# Side-chain changes in a minibinder directed at a response regulatory domain

Target sequence: MKPLNVVIAQRECKTAETLARDLQNHFKMIAVARDLEEMRRTVPKHRADVAIIDLEAASLIEVDQLRREYPELTIVCTHRLADEGMWQAALSSGAQDCCHPSDVRSIVLAASRTQVMSRTTAA

Starting binder sequence: NSFRFYSRGRSEREERLLEIEVAFKRLLREAYLALVALTSDPETRRRLFNAMRSLLASFSAFIDALN

Predicted starting complex, target first:
């Protein structure tokens, strides 16, 4: 059972604080970054396993860059609309999922990935 | 930054149920991607996406009932 370190970047401070509170029983450590620049410093500083990134605070280009910089980092995007189009765009940028920021269950599921992401032999 | 240290973990039962839910979500995602590869109709893709989310929500409710 591997405890996970999480970094959160949300456009609104209150949203970030609420999410951190709701996630506190699911993860080893939760850090809140004010923006993606601070998140980039926080990821290595605290050995983050998961980044939860508000797409109203960061672009999909920045998500792709972070994914390339930290290939082992699980990225979960949030967006208030989290519709099919936003979901497809987030996945294409390397995110594990795109969830509404209040959907704690979906965020935990996306962050708690298994190591079954290897290519399946059923192809 | 603010920090929160998690001092109490999930039980083995809770962890097992979470693993099952993650596996189900992955299966739904793969099924969705396979189904949308069979159509180019954007409205059909949107309807399948909504169906996928609805099925996951129903399964999550079932898992909650087991706790």
């Amino acid at each position: 059972m591997k405890p996970l370190n999480v970094v959160i970047a949300q456009r609104e401070c209150k949203t970030a604080e609420t999410l951190a509170r709701d996630l506190q029983n699911h993860f080893k450590m939760i850090a809140v970054a004010r923006d993606l620049e601070e998140m980039r410093r926080t990821v290595p500083k605290h050995r983050a396993d998961v980044a939860i990134i508000d797409l109203e605070a960061a672009s999909l280009i920045e998500v792709d860059q972070l994914r390339r910089e930290y290939p082992e980092l699980t990225i979960v995007c949030t967006h208030r609309l989290a519709d099919e189009g936003m979901w497809q765009a987030a996945l294409s940028s390397g995110a594990q999922d795109c969830c509404h920021p209040s959907d704690v269950r979906s965020i935990v599921l996306a962050a708690s990935r298994t190591q079954v992401m290897s290519r399946t032999t059923a192809a | 930054n603010s920090f929160r240290f998690y001092s109490r973990g999930r039980s083995e039962r809770e962890e097992r149920l979470l693993e099952i839910e993650v596996a189900f979500k992955r299966l739904l995602r793969e099924a969705y991607l396979a189904l949308v590869a069979l159509t180019s109709d954007p409205e059909t893709r949107r309807r399948l996406f909504n169906a996928m989310r609805s099925l996951l929500a129903s399964f999550s409710a079932f898992i909650d009932a087991l706790n």

The target was a response regulatory domain-containing protein from Acidobacteriota, possibly a single domain of it. The 67-residue binder met it mainly through two helices. Their hydrophobic side chains gathered around target Trp87, while charged side chains paired with target Glu84, Asp97 and Arg105. A short binder strand made a backbone hydrogen bond to target Ile30.

All structures and outcomes described here were predicted by modelling, and none was measured experimentally. Each variant was compared with the reference, the best design up to that point, initially the starting binder. All changes were in the binder, and target residues are marked as such.

## The helical face and the adjoining strand and loop

With arginine in place of Glu21 and glutamate in place of Tyr32, predicted binding was much weaker. In the reference, these helix 1 residues formed a salt bridge with target Arg105 and a hydrogen bond with target Glu84, respectively, and Tyr32 also lay against target Trp87. The variant could not be placed reliably, but each change would have brought like charges together. The starting design remained the reference.

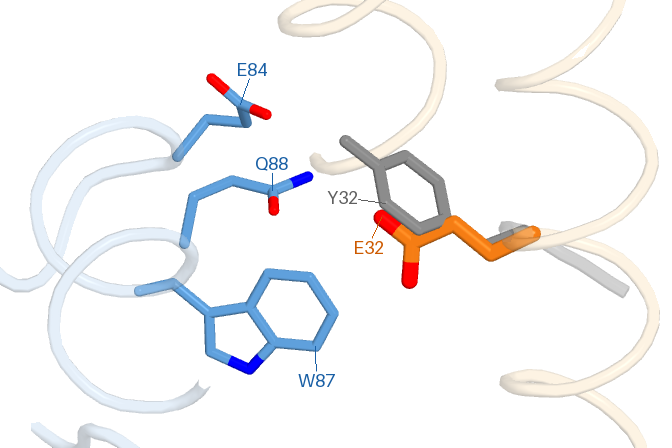
Glutamate in place of Tyr32, overlaid on the earlier pose near target Glu84, Trp87 and Gln88, with the old side chain gray, the new one orange and target residues blue. Throughout, dashed lines are the polar contacts of just the one model drawn; the description keeps to bonds found in a majority of the models.

Methionine in place of Phe5, together with alanine in place of Leu18, was strongly disfavored by the calculation. Phe5, in the strand, had only grazed target Lys28 and Met29, as had Leu18, in helix 1, target Leu109 and Ser112. No dependable pose emerged, and such marginal contacts did not explain the loss.

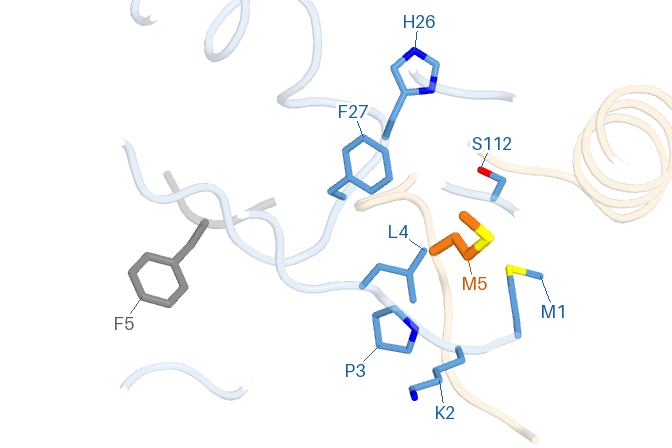
Methionine in place of Phe5, overlaid on the earlier pose, with target residues including Met1, His26 and Phe27.

Predicted affinity decreased with glutamine in place of Arg10 and tyrosine in place of Asp64. In the loop, Gln10 packed against target Met1 and hydrogen-bonded to its backbone, where arginine had hardly reached. In helix 2, however, Tyr64 found no lasting partner, and both the Asp64 salt bridge and the backbone hydrogen bond from Ser60 to target Arg105 disappeared. These losses may have outweighed the loop's gain.

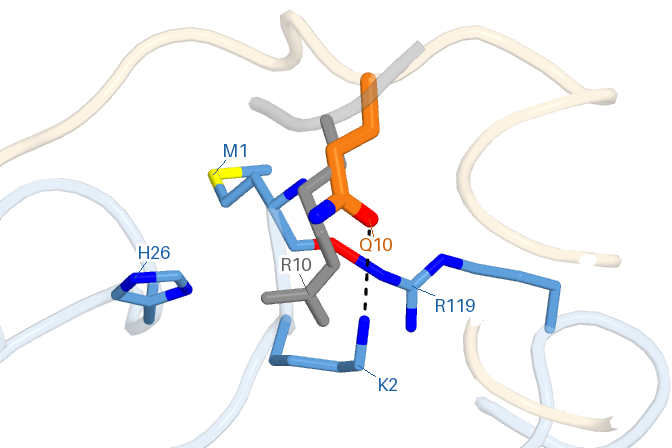
Glutamine in place of Arg10, with target Met1, Lys2, His26 and Arg119.

Isoleucine in place of Leu18 and leucine in place of Glu21 were predicted to diminish binding sharply, and the binder's position became uncertain. Leucine could not reproduce the salt bridge from Glu21 to target Arg105, and β-branched isoleucine suits a helix less well than leucine. Either could have contributed.

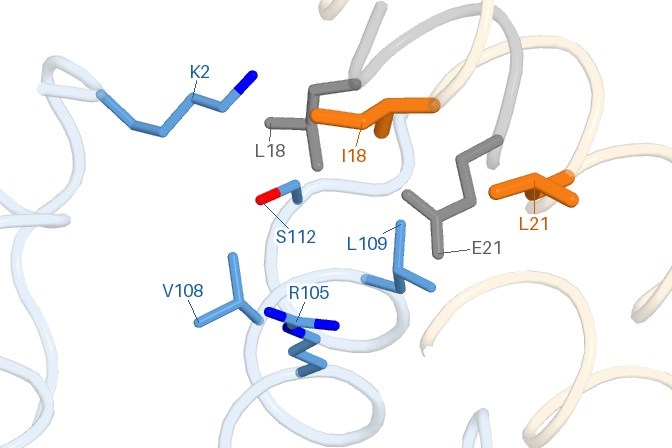
Isoleucine in place of Leu18 and leucine in place of Glu21, with target Arg105, Val108, Leu109 and Ser112.

A variant with histidine in place of Arg10 and leucine in place of Arg29 showed a large decrease in predicted affinity. His10 settled against target His26, previously only brushed. In helix 1, Leu29 retained the contact with target Trp87 but lost arginine's packing against target Leu91 and its hydrogen bond to the backbone of target Gln96. A purely hydrophobic side chain may have suited this partly polar spot poorly, although the changes were not separated.

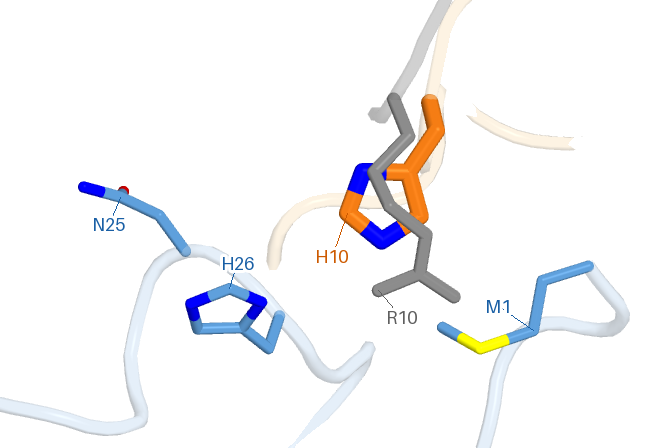
Histidine in place of Arg10, with target Met1, Asn25 and His26.

The calculation heavily disfavored serine in place of Tyr6 combined with threonine in place of Leu18. Tyr6, in the loop, had made only glancing contact with target Lys28, and the variant had no trustworthy pose to explain the result. Like the earlier replacements of Leu18, threonine removed the leucine shape beside target Leu109 and Ser112, which may have mattered more than its light contacts suggested.

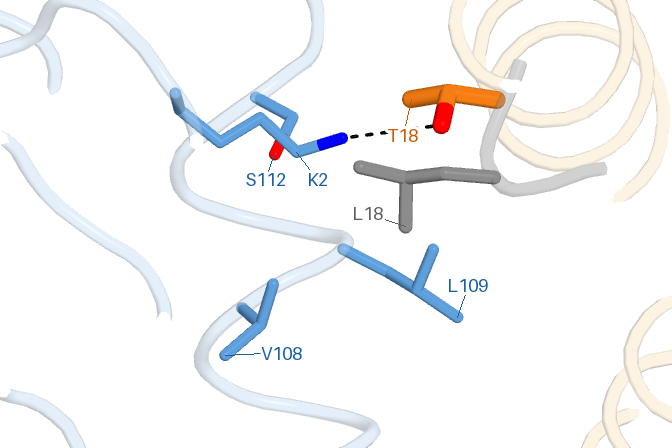
Threonine in place of Leu18, with target Lys2, Val108, Leu109 and Ser112.

Serine in place of Glu15 and proline in place of Ser60 made predicted binding far weaker, leaving no well-defined complex. Glu15, in helix 1, had rested on target Met1, which serine might not reach. Ser60 had packed against target Arg105 and hydrogen-bonded to it through the backbone, an arrangement that proline could disturb by distorting helix 2.

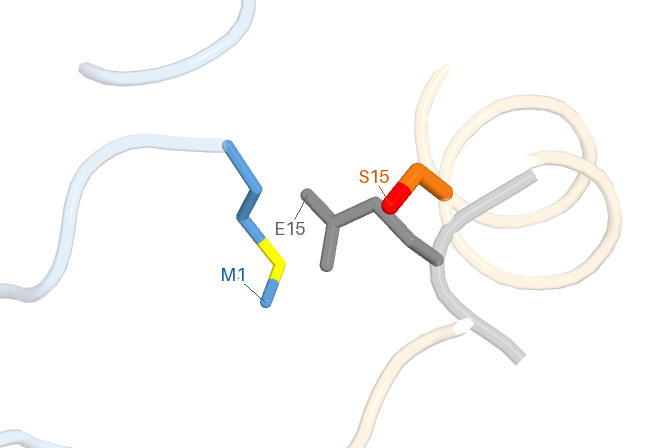
Serine in place of Glu15, with target Met1.

Tryptophan in place of both Arg45 and Asp64 was predicted to diminish binding. These helix 2 residues had formed salt bridges with target Glu84 and Arg105, respectively. Trp45 made no persistent contact, while Trp64 lay against target Arg105 without supplying a countercharge. Leu33 also lost contact with target Trp87, and the Ser60 hydrogen bond disappeared. Aromatic bulk apparently substituted poorly for these polar pairings, and the reference was still unchanged.

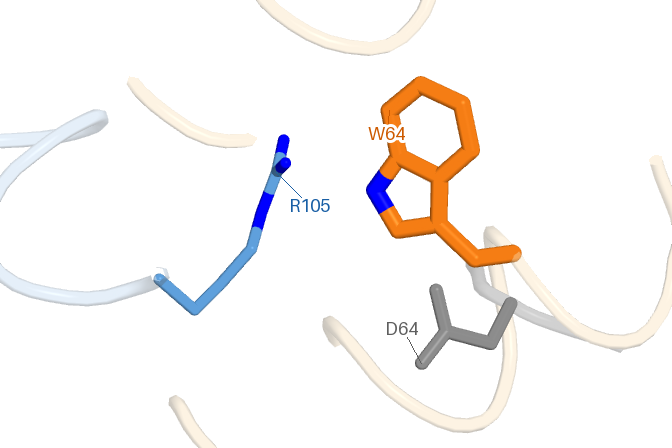
Tryptophan in place of Asp64, with target Arg105.

## Helix 1 opposite target Arg113 and Val116

With valine in place of Arg26 and glutamate in place of Thr44, predicted binding was much stronger. Arg26 had scarcely contacted target Val116, whereas Val26 packed against target Arg113. Elsewhere in helix 1, Val22 gained contact with target Arg113 and Glu19 with target Val116, although Arg29 now lay near the like charge of target Arg113. Position 44, in helix 2, had no stable target contact before or after. Removing a long cationic side chain plausibly let the helices approach, but neither change was tested alone. Both were carried into the new reference.

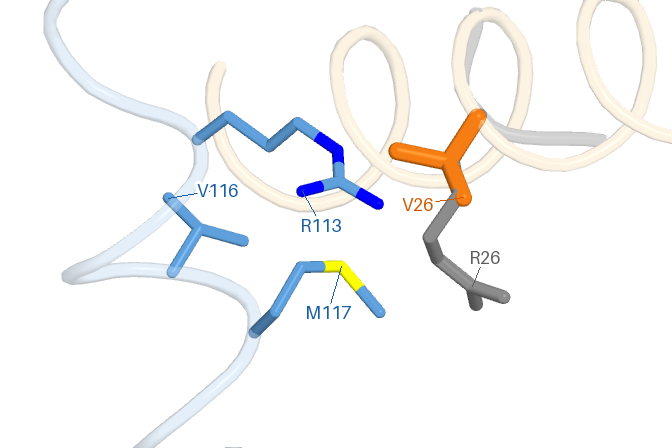
Valine in place of Arg26, with target Arg113, Val116 and Met117.

Valine in place of Glu19 and glutamine in place of Arg29 were predicted to boost binding. Val19 gave up a salt bridge with target Arg119 but kept contact with target Val116 and added target Met1. Gln29 stayed on target Trp87, losing the contacts with target Leu91 and Gln96 but also the positive charge near target Arg113. Tyr32 gained packing against target Glu84. Relief of repulsion by a still-polar side chain, added hydrophobic contact, or both could account for the gain. This variant became the reference.

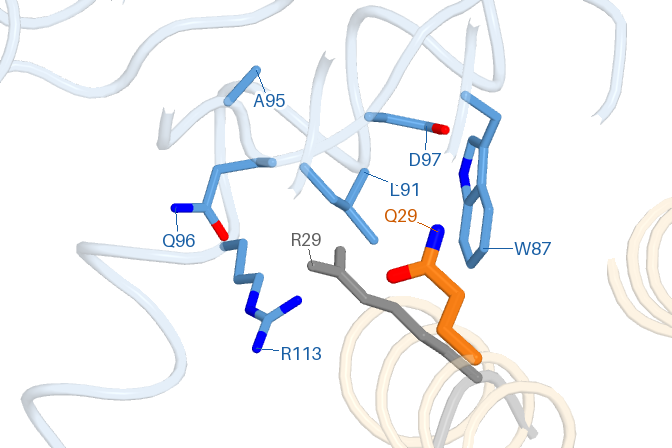
Glutamine in place of Arg29, with target Trp87, Leu91, Gln96, Asp97 and Arg113.

Predicted affinity fell steeply with isoleucine in place of Arg10 and tryptophan in place of Val22. Position 10 remained peripheral. Trp22 kept valine's contacts with target Leu109, Arg113 and Val116 and extended to target Met117. However, Val26 left target Arg113, Leu18 shifted from target Ser112 to target Met1, and Arg16 approached the like charge of target Arg119. The large ring probably pushed helix 1 out of its close fit.

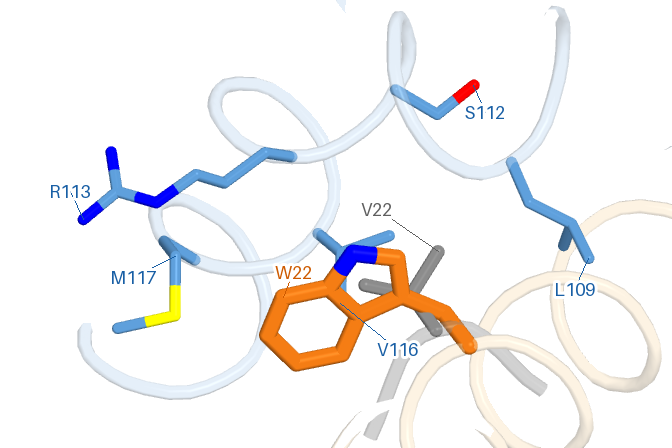
Tryptophan in place of Val22, with target Leu109, Ser112, Arg113, Val116 and Met117.

## The flanks of helix 1 and the strand

Arginine in place of Lys25 and alanine in place of Leu27 left predicted binding essentially unchanged. Arg25 preserved the salt bridge with target Asp97 and packing against target Leu109, and still hydrogen-bonded to target Ser106, suggesting that either cation fitted. Neither residue at position 27 engaged the target consistently. Gln29 gained a hydrogen bond to target Asp97, while Met52 lost contact with target Trp87. The reference was retained.

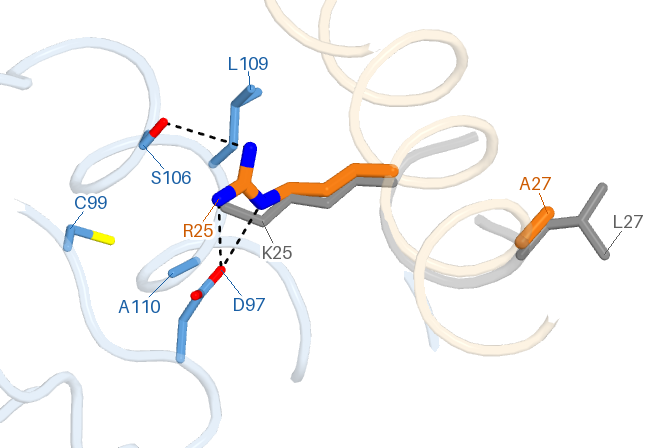
Arginine in place of Lys25 and alanine in place of Leu27, with target Asp97, Ser106, Leu109 and Ala110.

The calculation was indifferent to phenylalanine in place of Leu18 with leucine in place of Asn50, and neither was adopted. Phe18 extended the contact with target Ser112 to target Met1, Val108 and Leu109, and Lys25 reached target Ala110. Position 50, in helix 2, remained unengaged. There appeared to be room for a larger hydrophobic residue at position 18, though the added contact brought no evident benefit.

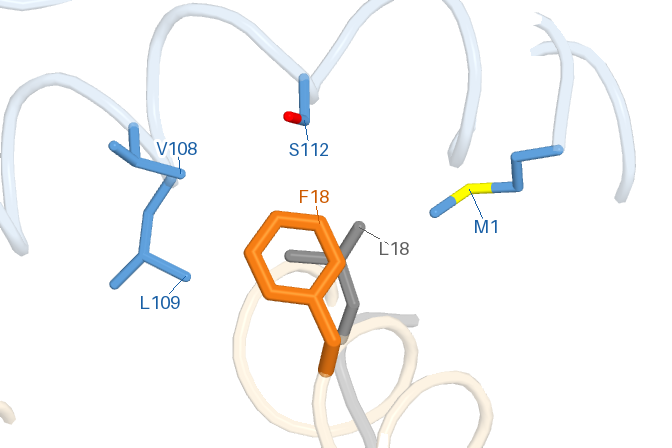
Phenylalanine in place of Leu18, with target Met1, Val108, Leu109 and Ser112.

Predicted affinity held steady with tryptophan in place of Phe3 and serine in place of Arg45. The strand's aromatic ring moved from target Met29 and His46 to target Glu17 and Ala20. Ser45 replaced the salt bridge to target Glu84 with a hydrogen bond, which the earlier tryptophan had not done. Tyr32 gained a hydrogen bond to target Gln88, and Ser60 lost its packing against target Arg105. These exchanges may have balanced out, and the reference stood.

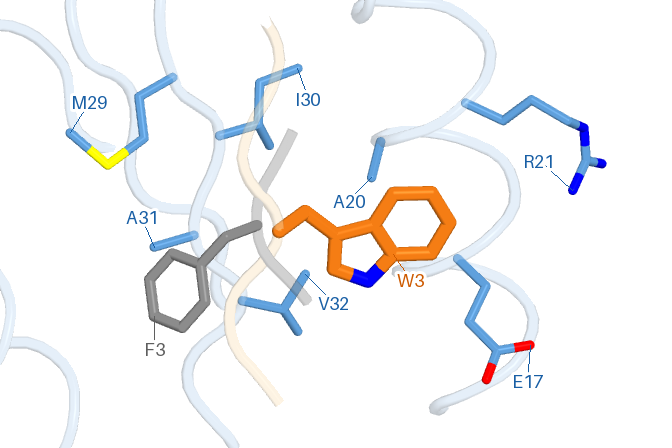
Tryptophan in place of Phe3, with target residues including Glu17, Ala20 and Met29.

Aspartate in place of Glu21 and leucine in place of Val22 were strongly disfavored by the calculation. Both kept their predecessors' partners: target Arg105 and Leu109 for Asp21, and target Leu109, Arg113 and Val116 for Leu22. Yet Leu18 lost contact with target Ser112, as it had with Trp22, and the Ser60 hydrogen bond to target Arg105 disappeared. Even a modest enlargement at position 22 may have displaced the helix.

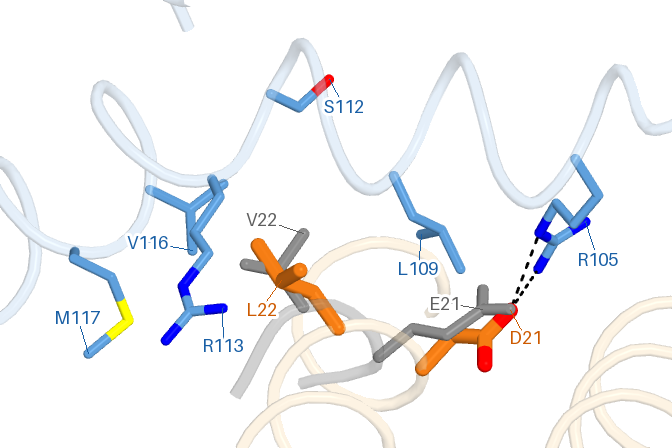
Aspartate in place of Glu21 and leucine in place of Val22, with target Arg105, Leu109, Ser112, Arg113 and Val116.

With methionine in place of Phe5 and glutamine in place of Glu15, predicted binding was about the same, so the reference was kept. Met5 packed against target Met29, which phenylalanine had only skimmed. Gln15 preserved both the packing and the hydrogen bond to the backbone of target Met1, suggesting that charge was unnecessary there. Tolerance of Met5 pointed toward Ala18 as the cause of the earlier loss, although the background differed.

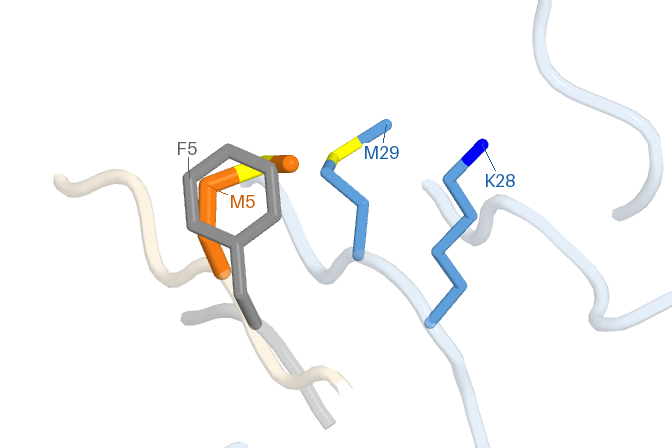
Methionine in place of Phe5, with target Lys28 and Met29.

Leucine in place of Phe3, paired with serine in place of Arg45, was neither favored nor disfavored by the calculation and was not carried forward. Leu3 stayed against target His46 and traded target Met29 for target Ala31. Ser45 again hydrogen-bonded to target Glu84, and Tyr32 to target Gln88. Position 3 thus seemed to accept hydrophobic side chains of varied shape.

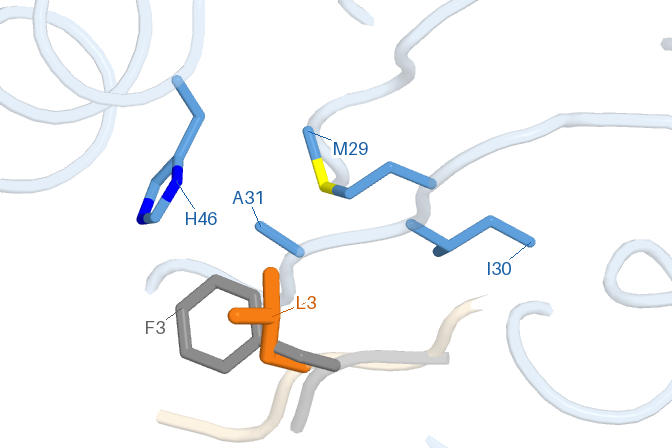
Leucine in place of Phe3, with target Met29, Ile30, Ala31 and His46.

Lysine in place of Arg10 and aspartate in place of Glu21 had no appreciable effect on predicted affinity. Lys10 remained at the fringe near target His26, Asp21 kept the salt bridge with target Arg105 and contact with target Leu109, and Arg53 gained packing against target Ala82. Because aspartate was tolerated here, Leu22 was the likelier cause of the loss when those two were combined. The reference was retained.

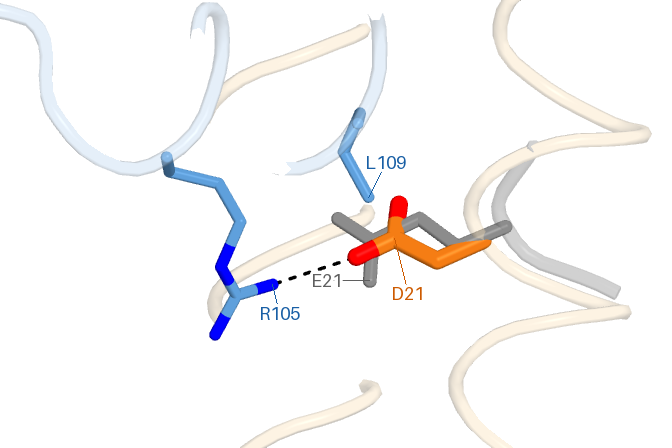
Aspartate in place of Glu21, with target Arg105 and Leu109.

## The interface as a whole

The best design carried Val19, Val26, Gln29 and Glu44. Its interface was modelled with confidence, and its predicted binding was much stronger than that of the starting binder.

Final binder sequence: NSFRFYSRGRSEREERLLVIEVAFKVLLQEAYLALVALTSDPEERRRLFNAMRSLLASFSAFIDALN

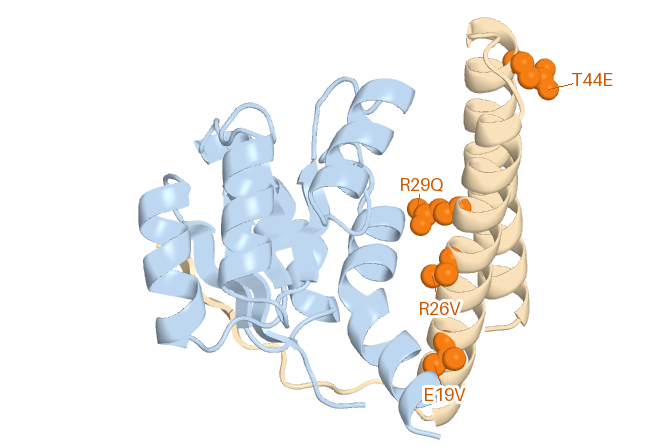
The final complex, with the target pale blue, the binder pale orange and side chains that differ from the start shown as orange spheres.

Although changes were always made in pairs, the predictions favored a consistent pattern. Compact hydrophobic residues at binder positions 19, 22 and 26 suited the surface around target Leu109, Arg113 and Val116, with leucine or phenylalanine at position 18. Target Trp87 was covered by Gln29, Tyr32, Leu33, Phe49 and Met52. Around these patches, the predictions favored acids at positions 21 and 64 for target Arg105, a cation at 25 for target Asp97, and hydrogen-bond donors at 32 and 45 for target Glu84. Glutamate or glutamine at 15 served target Met1, while Tyr6 and Arg53 hydrogen-bonded to the target backbone.

The predictions argued against enlarging Val22, placing positive charge near target Arg113, removing the acids facing target Arg105, putting small or β-branched residues at position 18, and introducing proline into helix 2.